Q: The target is outer membrane porin F from Moraxellaceae.

Target sequence: MLFDTDKSVVKSQYHDKIKEAADFLASHPNATVVIEGHTDSRASEPYNQALSERRANAVRNVLIKNYGVNPDIITAEGHGELRPIASNNTAEGRQQNRRVVAVFTY

Starting nanobody, numbered sequentially along the chain: QVQLQESGGGLVQAGGSLRLSCAASGRTFSRTADGWFRQAPGKEREFVATIYLRSGSTYYTDSVKGRFTISRDNAKNTVYLQMNSLKPDDTAVYYCAARDSLTDDDGFPLVLQYWGQGTQVTVSS

Predicted starting complex, target first:
């Protein structure tokens, strides 16, 4: 799990995945990336928006500070619960909606 | 590296059908094509459909429910979008998406999402 419940500090066990993203950017000089934070629908929209923003920014900061990614090619956005990719009515769907996504353009 | 290739777009009259396909290649063991997004001129890219590999569950944006069907051929690592009863509002570039296999983490996974080049769908009235 990338974050503990209701937290926005990136756990050390996920640095390998984050390094993979950094390596992709290094090997594709024209690439850019948006780090998108997303939640399920179980908390309020303002809470989820703020949480998703914090989590997206936490991942962006690790990429910049720990892996030297150019700040100009990486942005962070929080989308709260507003962009589901699965049903919020099942535990399985809510799990799919809880995500931080590195979206590459290259 | 991940390579995604969409196909099946084209010009079709309202009420018609198209079937899009997207094959993922390269580092295929850790990446699967599993979703479709679209972008109309002057609009943001929007979610269209996903298929969850673990359970086969599907999910659609409201504007396409009942008209579009996502499916997957696991042997070919290929995802399809069957688009029926097409409307002019469906005109867009359609992108398939592939996600890293870590999406099955309980909690809050980090997902690496890659796009294809897109395939144009134009629905004339």
């Amino acid at each position: 799990m990338l974050f503990d419940t209701d937290k926005s500090v990136v756990k050390s066990q996920y640095h390998d995945k984050i390094k993979e993203a950094a390596d992709f950017l290094a090997s594709h000089p024209n690439a850019t990336v948006v780090i998108e934070g997303h939640t399920d629908s179980r908390a309020s929209e303002p809470y989820n928006q703020a949480l998703s923003e914090r989590r997206a920014n936490a991942v962006r900061n690790v990429l910049i500070k720990n892996y030297g990614v150019n700040p100009d090619i990486i942005t962070a956005e929080g989308h709260g619960e507003l962009r589901p990719i699965a049903s919020n009515n099942t535990a399985e769907g809510r799990q799919q909606n809880r995500r931080v996504v590195a979206v590459f353009t290259y | 590296q991940v390579q995604l290739q969409e196909s099946g777009g084209g010009l079709v009259q309202a009420g018609g059908s198209l079937r899009l396909s997207c094959a993922a290649s390269g580092r295929t063991f850790s990446r699967t094509a599993d979703g479709w997004f679209r972008q109309a001129p002057g609009k943001e890219r929007e979610f269209v459909a996903t298929i969850y590999l673990r359970s086969g569950s599907t999910y659609y944006t409201d504007s396409v429910k009942g008209r579009f069907t996502i499916s997957r051929d696991n042997a070919k690592n290929t995802v399809y979008l069957q688009m029926n009863s097409l409307k002019p509002d469906d005109t867009a570039v359609y992108y398939c998406a592939a996600r890293d296999s870590l999406t099955d983490d309980d909690g809050f996974p980090l997902v690496l999402q890659y796009w294809g080049q897109g395939t144009q769908v134009t629905v004339s009235s």

A: All structures and binding effects discussed here are computed, and none is measured.

Q: The first mutant carries Arg31Asp, Tyr59Arg and Asp106Asn. The nanobody's Arg31 in CDR1 forms a salt bridge with target Glu20, Tyr59 in CDR2 rests on target Ile85, Ala86 and Ser87, and Asp106 in CDR3 grazes target Met1 and Gln95. What happens?

A: It ranks far worse, with no reliable binding arrangement. Asp31 may repel target Glu20, and Arg59 removes a ring from a largely nonpolar patch, but neither can be singled out.

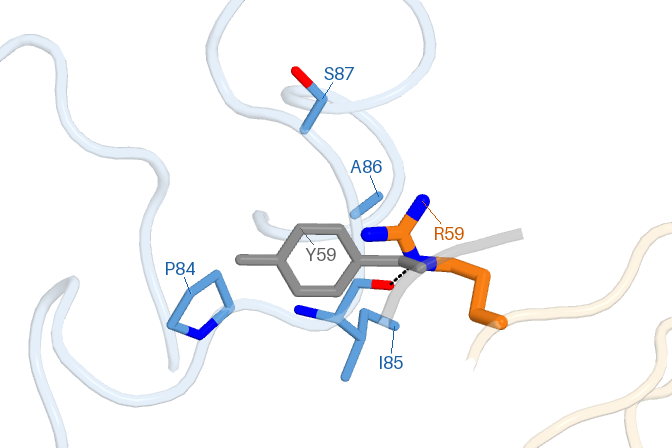
Tyr59Arg beside target Pro84 to Ser87, with the old side chain gray, the new one orange and target residues blue. In every panel, a dashed line is a polar contact in that particular model; a bond that most other predictions lack is treated as absent in the text.

Q: What about Asp106Asn with Leu112Phe? Leu112, in CDR3, lies against target Lys17, Glu20 and Phe104.

A: Predicted affinity decreases sharply, and the nanobody finds no convincing placement. The ring may crowd the target's helix, or the lost charge at 106 may matter.

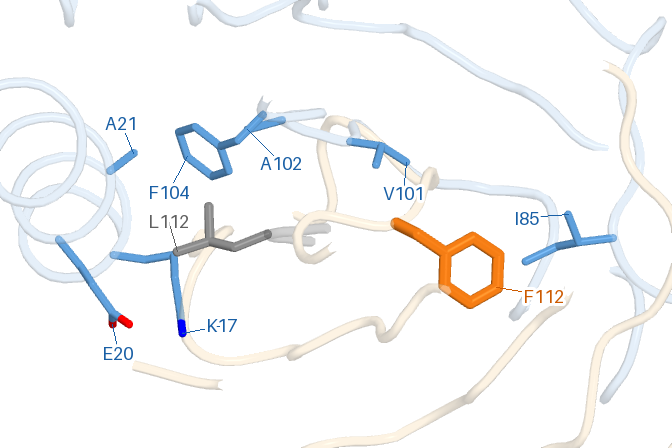
Leu112Phe laid onto the earlier pose, near target Lys17, Glu20, Ala21 and Phe104.

Q: And Pro109Leu, Val111Trp and Tyr114Val, all in CDR3? Pro109 and Val111 pair their backbones with target Val100 and Ala102 while touching Arg99 and Val101. Tyr114 meets target Phe24 and Phe104.

A: This mutant is far inferior by the score and has no trustworthy pose. This stretch binds like an added strand of the target's sheet, and extra bulk plus a lost ring plausibly disrupts the fit.

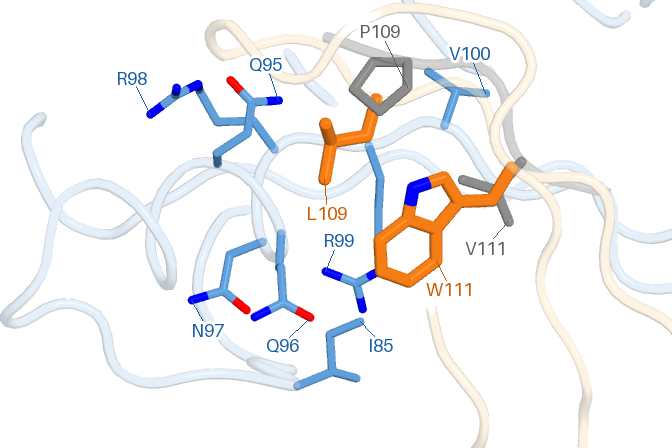
Val111Trp and Pro109Leu laid onto the earlier pose, near target Ile85 and Gln95 to Val100.

Q: How do Ser57Leu and Phe108Asp fare? Ser57 in CDR2 hydrogen-bonds to target Glu92, and Phe108 in CDR3 leans on target Arg55, Arg98 and Arg99.

A: They come out behind in the prediction. Asp108 forms salt bridges with target Arg55 and Arg98, but Leu57 makes no lasting contact, and the nanobody's Tyr52 and Ser55 also let go of Glu92. The new charge pairs apparently cannot repay the lost packing and hydrogen bonds.

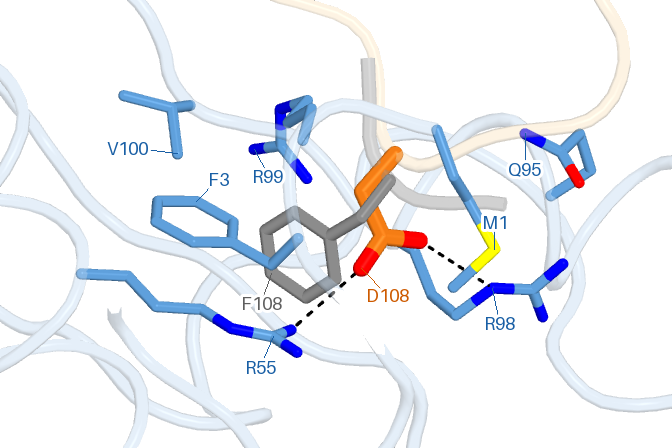
Phe108Asp among target Arg55, Arg98 and Arg99.

Q: Consider Tyr52Arg, Leu102Phe and Tyr114Lys. Tyr52 in CDR2 touches target Glu92 and Gln96, Leu102 in CDR3 brushes target Lys17, and Tyr114 sits against target Phe24 and Phe104.

A: The mutant ranks much worse, and its placement is uncertain. Trading two contacting rings for positive charges may be costly, though Phe102 could contribute.

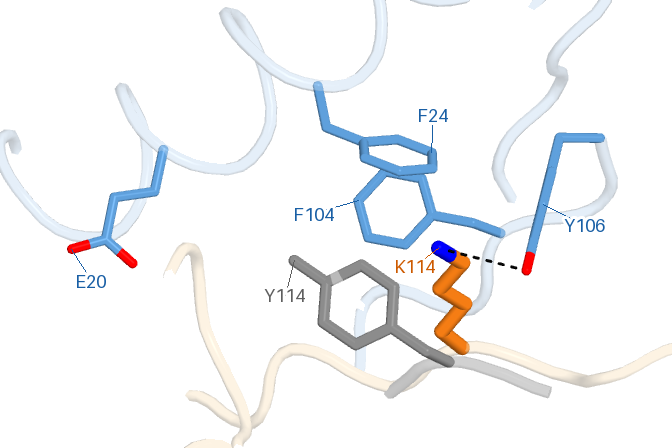
Tyr114Lys near target Phe24, Phe104 and Tyr106.

Q: What of Leu102Val, Thr103Asn and Pro109Gly in CDR3? Leu102 only skims target Lys17, Thr103 has no stable partner, and Pro109 touches target Arg99 and bonds to the Val100 backbone.

A: Predicted affinity increases, and this becomes the working design. Val102 nestles against target Tyr14 and Lys17, and Asn103 lightly touches Tyr14 and Gln95. Gly109 pairs with the target backbone at both Arg98 and Val100. Glycine has the backbone NH that proline lacks, which may extend the strand pairing, although the three swaps share the credit.

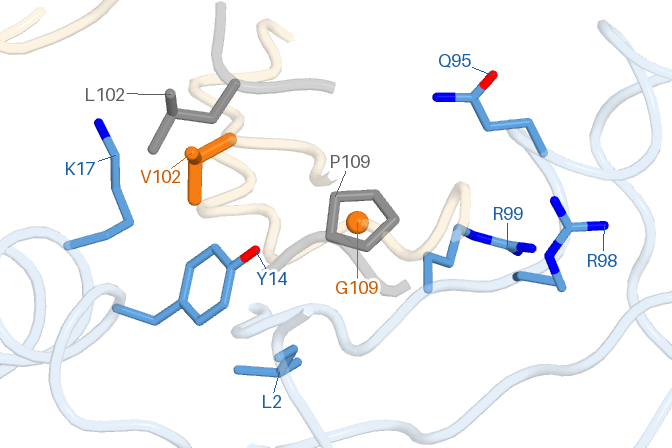
Pro109Gly and Leu102Val near target Tyr14, Lys17, Arg98 and Arg99.

Q: On that background, what do Tyr52Trp and Ser55Val do in CDR2? Tyr52 now bonds to the backbone of target Ile85 and touches Ala86 and Gln96, while Ser55 just reaches target Glu92.

A: The mutant ranks about level, so the working design stays. The pose shifts, and both new side chains settle on target Ile85. Nonpolar contact may simply offset what is lost.

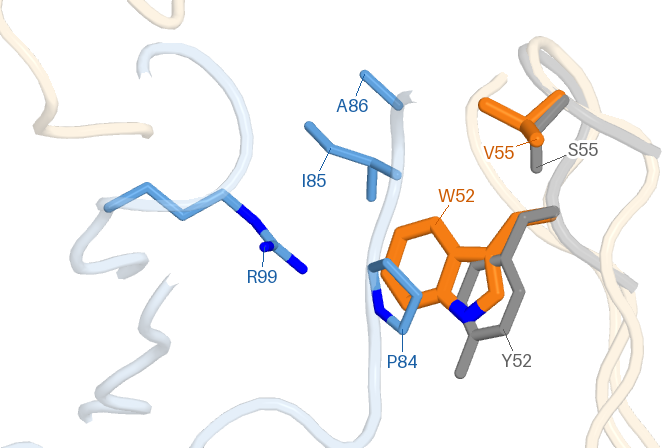
Tyr52Trp and Ser55Val near target Pro84, Ile85 and Ala86, with the old binder laid onto the new pose.

Q: And Arg99Lys with Asp106Glu? The nanobody's Arg99, in CDR3, grazes target Ile85, and Asp106 rests on target Met1.

A: They fall far behind in the prediction. Lys99 still only grazes target Ile85, Glu106 makes faint contact with Lys11 and Arg98, and the nanobody's Tyr52 loses Ile85 and Ala86. These changes do not readily explain so large a drop.

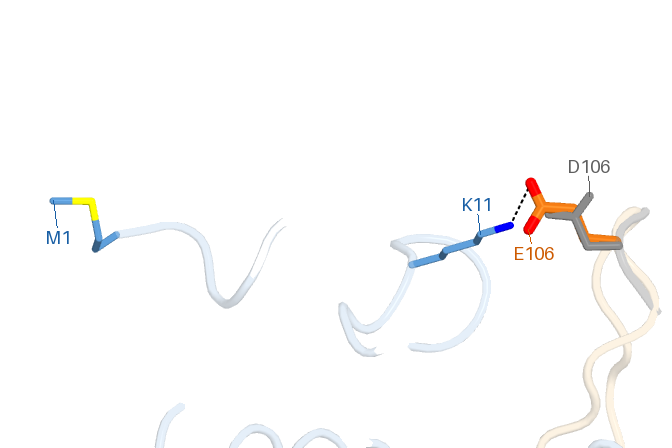
Asp106Glu near target Met1 and Lys11.

Q: What about Asp104Asn and Tyr114Lys? Asp104 in CDR3 hydrogen-bonds to target Tyr14 and the backbone of Met1 and Leu2. Tyr114 contacts target Phe24, Phe104 and Tyr106.

A: The pair is inferior by the score. Asn104 holds no steady partner, Lys114 loses target Phe104, and the nanobody's Trp115 loses its hydrogen bonds to the target. Both the carboxylate and the ring probably help anchor CDR3.

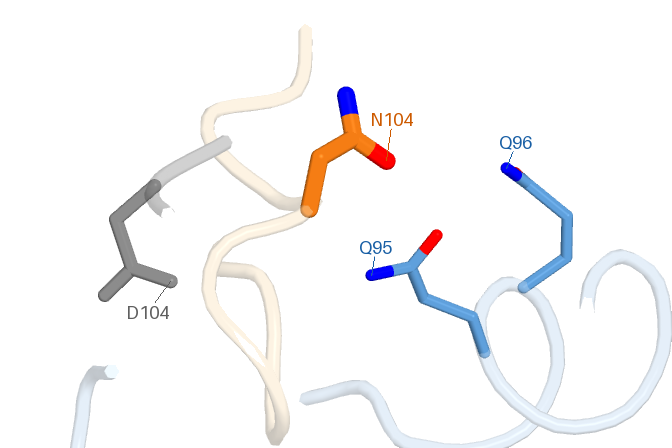
Asp104Asn near target Gln95 and Gln96, with the old binder laid onto the new pose.

Q: How about Phe108Leu and Leu112Glu? Phe108 now sits among target Leu2, Phe3, Arg55 and Arg98 to Val100, and Leu112 against target Lys17, Glu20 and Ala21.

A: Predicted affinity decreases steeply, with no dependable pose. Glu112 would put a negative charge beside target Glu20, a plausible cause, though the smaller residue at 108 is not tested separately.

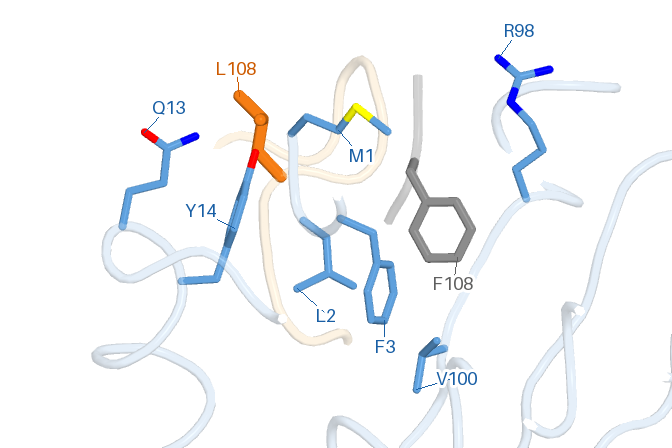
Phe108Leu laid onto the earlier pose, near target Leu2, Phe3, Arg98 and Val100.

Q: Take Tyr59Asn, Asp100Asn and Leu112Asp. Tyr59 covers target Ile85 to Ser87. Asp100 in CDR3 pairs with target Lys17 but lies near the like-charged Glu20, and Leu112 touches both, plus Ala21.

A: The mutant ranks far worse and cannot be placed with confidence. It gives up a ring and a salt bridge and again sets an acid by target Glu20, any of which could hurt.

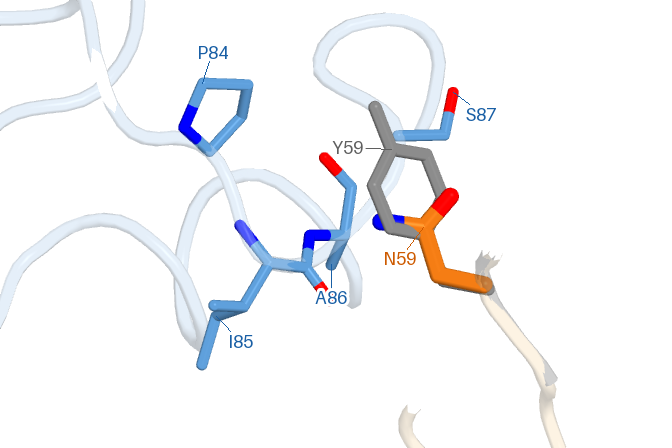
Tyr59Asn laid onto the earlier pose, beside target Pro84 to Ser87.

Q: And Phe108His with Leu112Phe, changing the residue by target Arg55 and Arg98 and the one by target Lys17 and Ala21?

A: It is far inferior by the score, again without a credible pose. Histidine may be too polar for its partly greasy site, or phenylalanine too large for its own.

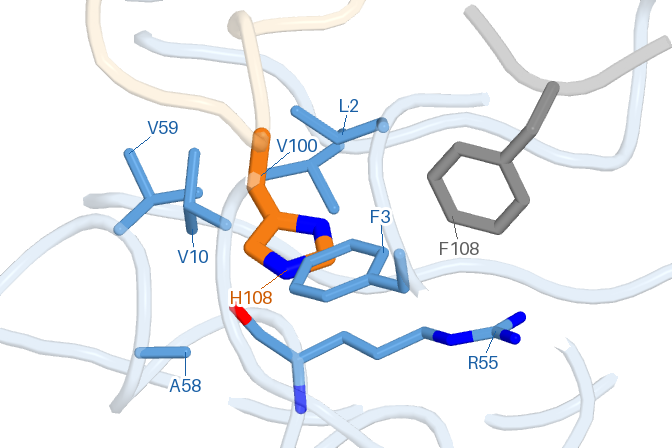
Phe108His laid onto the earlier pose, among target Leu2, Phe3, Arg55 and Val100.

Q: What do Gly107Asp, Leu110His and Tyr114Phe do in CDR3? The Gly107 backbone bonds to target Arg98, Leu110 tucks among target Leu2, Lys17, Ile18 and Val100, and Tyr114 meets the target's aromatic patch.

A: They come out far behind in the prediction. Asp107 gains a salt bridge with target Arg98, but His110 leaves the pocket and Phe114 keeps only faint contacts. Losing the hydrophobic anchor at 110 is a likely contributor.

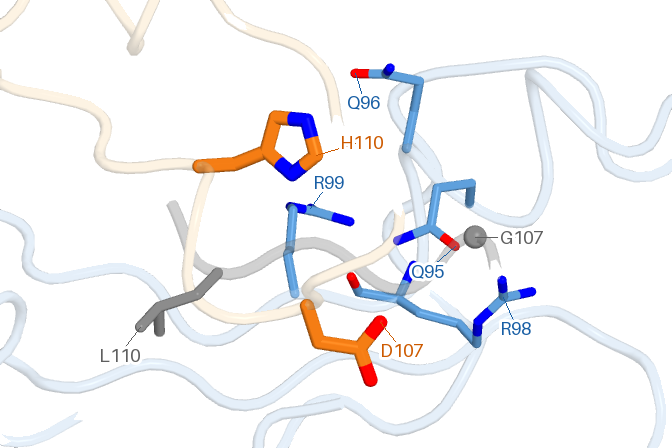
Leu110His and Gly107Asp near target Gln95, Gln96, Arg98 and Arg99, with the old binder laid onto the new pose.

Q: What about Asp106Glu together with Phe108Leu? Asp106 touches target Met1, and Phe108 lies between target Leu2, Phe3 and the arginines.

A: This mutant ranks better and becomes the working design. Glu106 forms a salt bridge with target Lys11, while Leu108 packs against Met1, Arg55 and Arg98 and bonds through its backbone to Tyr14. Each swap appeared earlier in a much poorer mutant, so either their former partners did the harm or these two depend on each other.

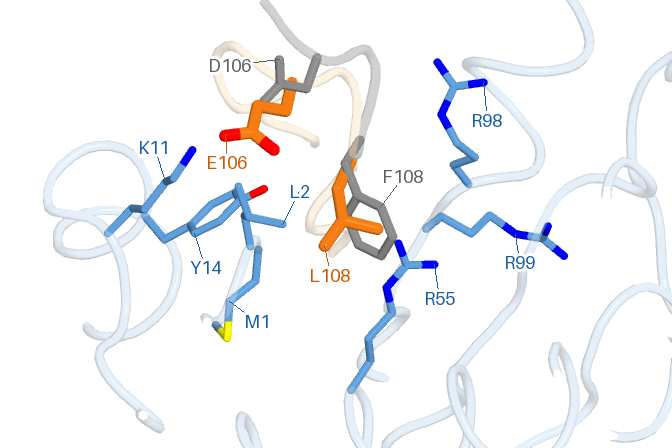
Phe108Leu and Asp106Glu near target Lys11, Tyr14, Arg55 and Arg98.

Q: From there, how do Tyr59Val and Asp105Gln fare? Tyr59 spans target Pro84 to Ser87, and Asp105 in CDR3 forms a salt bridge with target Lys11.

A: Predicted affinity decreases greatly, and no clear pose emerges. Valine is probably too small to cover that loop, and glutamine cannot keep the charge pair.

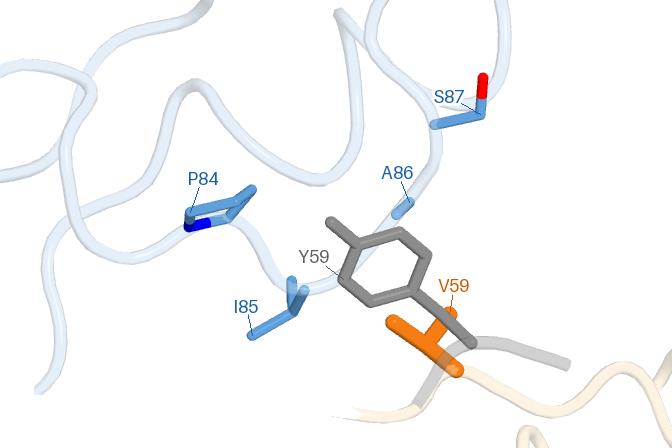
Tyr59Val beside target Pro84 to Ser87.

Q: And Tyr52Asn with Arg99Phe? Tyr52 lies against target Glu92 and Gln96, and the nanobody's Arg99 hardly reaches target Ile85.

A: The mutant is superior by the score and becomes the working design. Asn52 hydrogen-bonds to target Gln96, and Phe99 packs against Ile85. The nanobody's Ser30 and Thr50 also gain hydrogen bonds to target Lys17 and the Ile85 backbone. An amide facing an amide and a ring facing a nonpolar side chain both seem good matches.

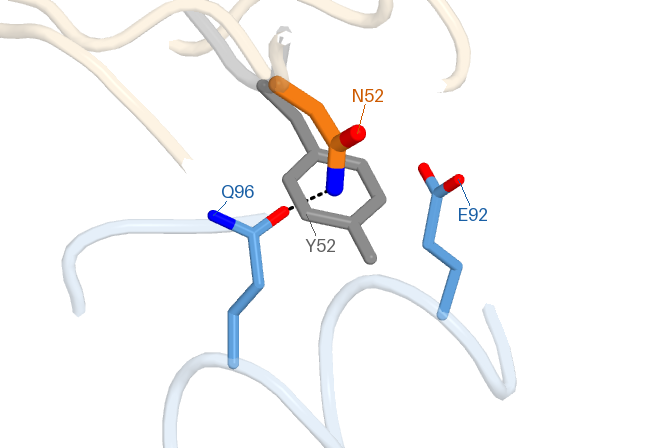
Tyr52Asn near target Glu92 and Gln96.

Q: What about Phe99Trp and Asn103Glu? Phe99 rests on target Ile85, and Asn103 now hydrogen-bonds to target Gln95.

A: The mutant ranks worse. Trp99 still reaches target Ile85, but Glu103 finds no steady partner. The lost hydrogen bond may matter, with the larger ring adding no new contact.

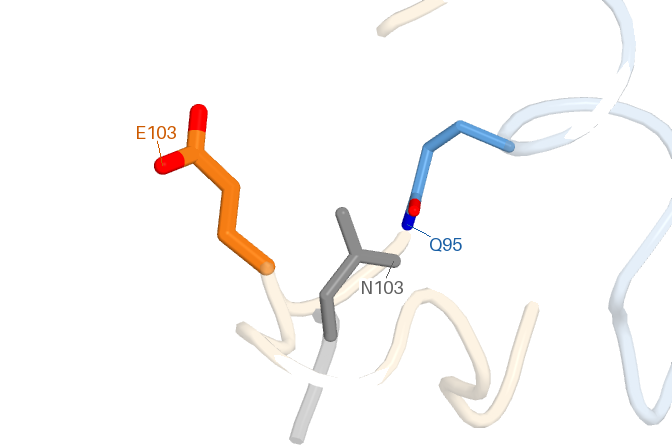
Asn103Glu near target Gln95.

Q: And Asp100Glu, Leu108Ile and Leu112Phe? Asp100 pairs with target Lys17, Leu108 contacts target Tyr14 and the arginines, and Leu112 touches target Lys17, Glu20, Ala21 and Phe104.

A: It comes out behind in the prediction. Ile108 keeps the target's arginines and reaches Leu2 and Phe3, but Glu100 loses the salt bridge, and both Phe112 and the nanobody's Ser30 lose target Lys17. A looser hold on that helix may explain the decline.

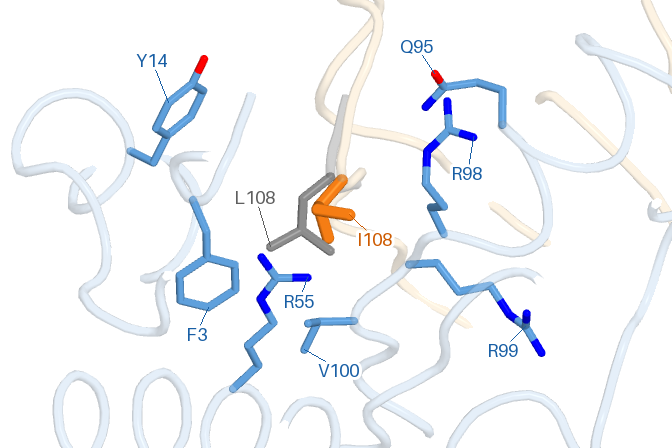
Leu108Ile near target Phe3, Tyr14, Arg55 and Arg98.

Q: Which design is best overall?

A: The one carrying Tyr52Asn, Arg99Phe, Leu102Val, Thr103Asn, Asp106Glu, Phe108Leu and Pro109Gly. It ranks far better than the start, and its predicted interface is confident.

Final sequence: QVQLQESGGGLVQAGGSLRLSCAASGRTFSRTADGWFRQAPGKEREFVATINLRSGSTYYTDSVKGRFTISRDNAKNTVYLQMNSLKPDDTAVYYCAAFDSVNDDEGLGLVLQYWGQGTQVTVSS

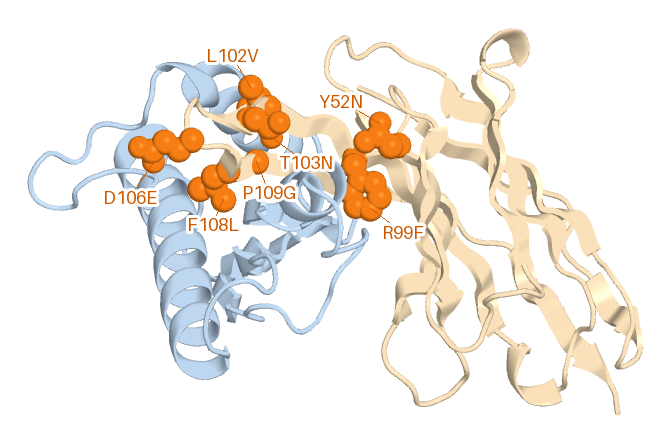
The whole final complex, with the target pale blue, the binder pale orange and the changed side chains as orange spheres.

Q: What does this target want from a binder?

A: The predictions favor a CDR3 that pairs as a strand with target Arg98 to Ala102, using Gly109, Val111 and Gln113. Leucines at 108, 110 and 112 supply packing, Val102 meets target Tyr14 and Lys17, and Tyr114 meets target Phe24 and Phe104. Acidic side chains at 104 to 106 face target Lys11, and Asp100 pairs with target Lys17.

Around target Ile85, the predictions favor rings at binder positions 47, 59 and 99. Small polar residues at 52, 55, 57 and 103 suit target Glu92, Gln95 and Gln96.

They disfavor mutants that replace Tyr59, Leu112 or Tyr114, put polar side chains at 108 or 110, or remove the charge at 104 or 105. A new salt bridge does not seem to make up for lost packing. Every mutant combines swaps, so these single-position preferences remain inferences.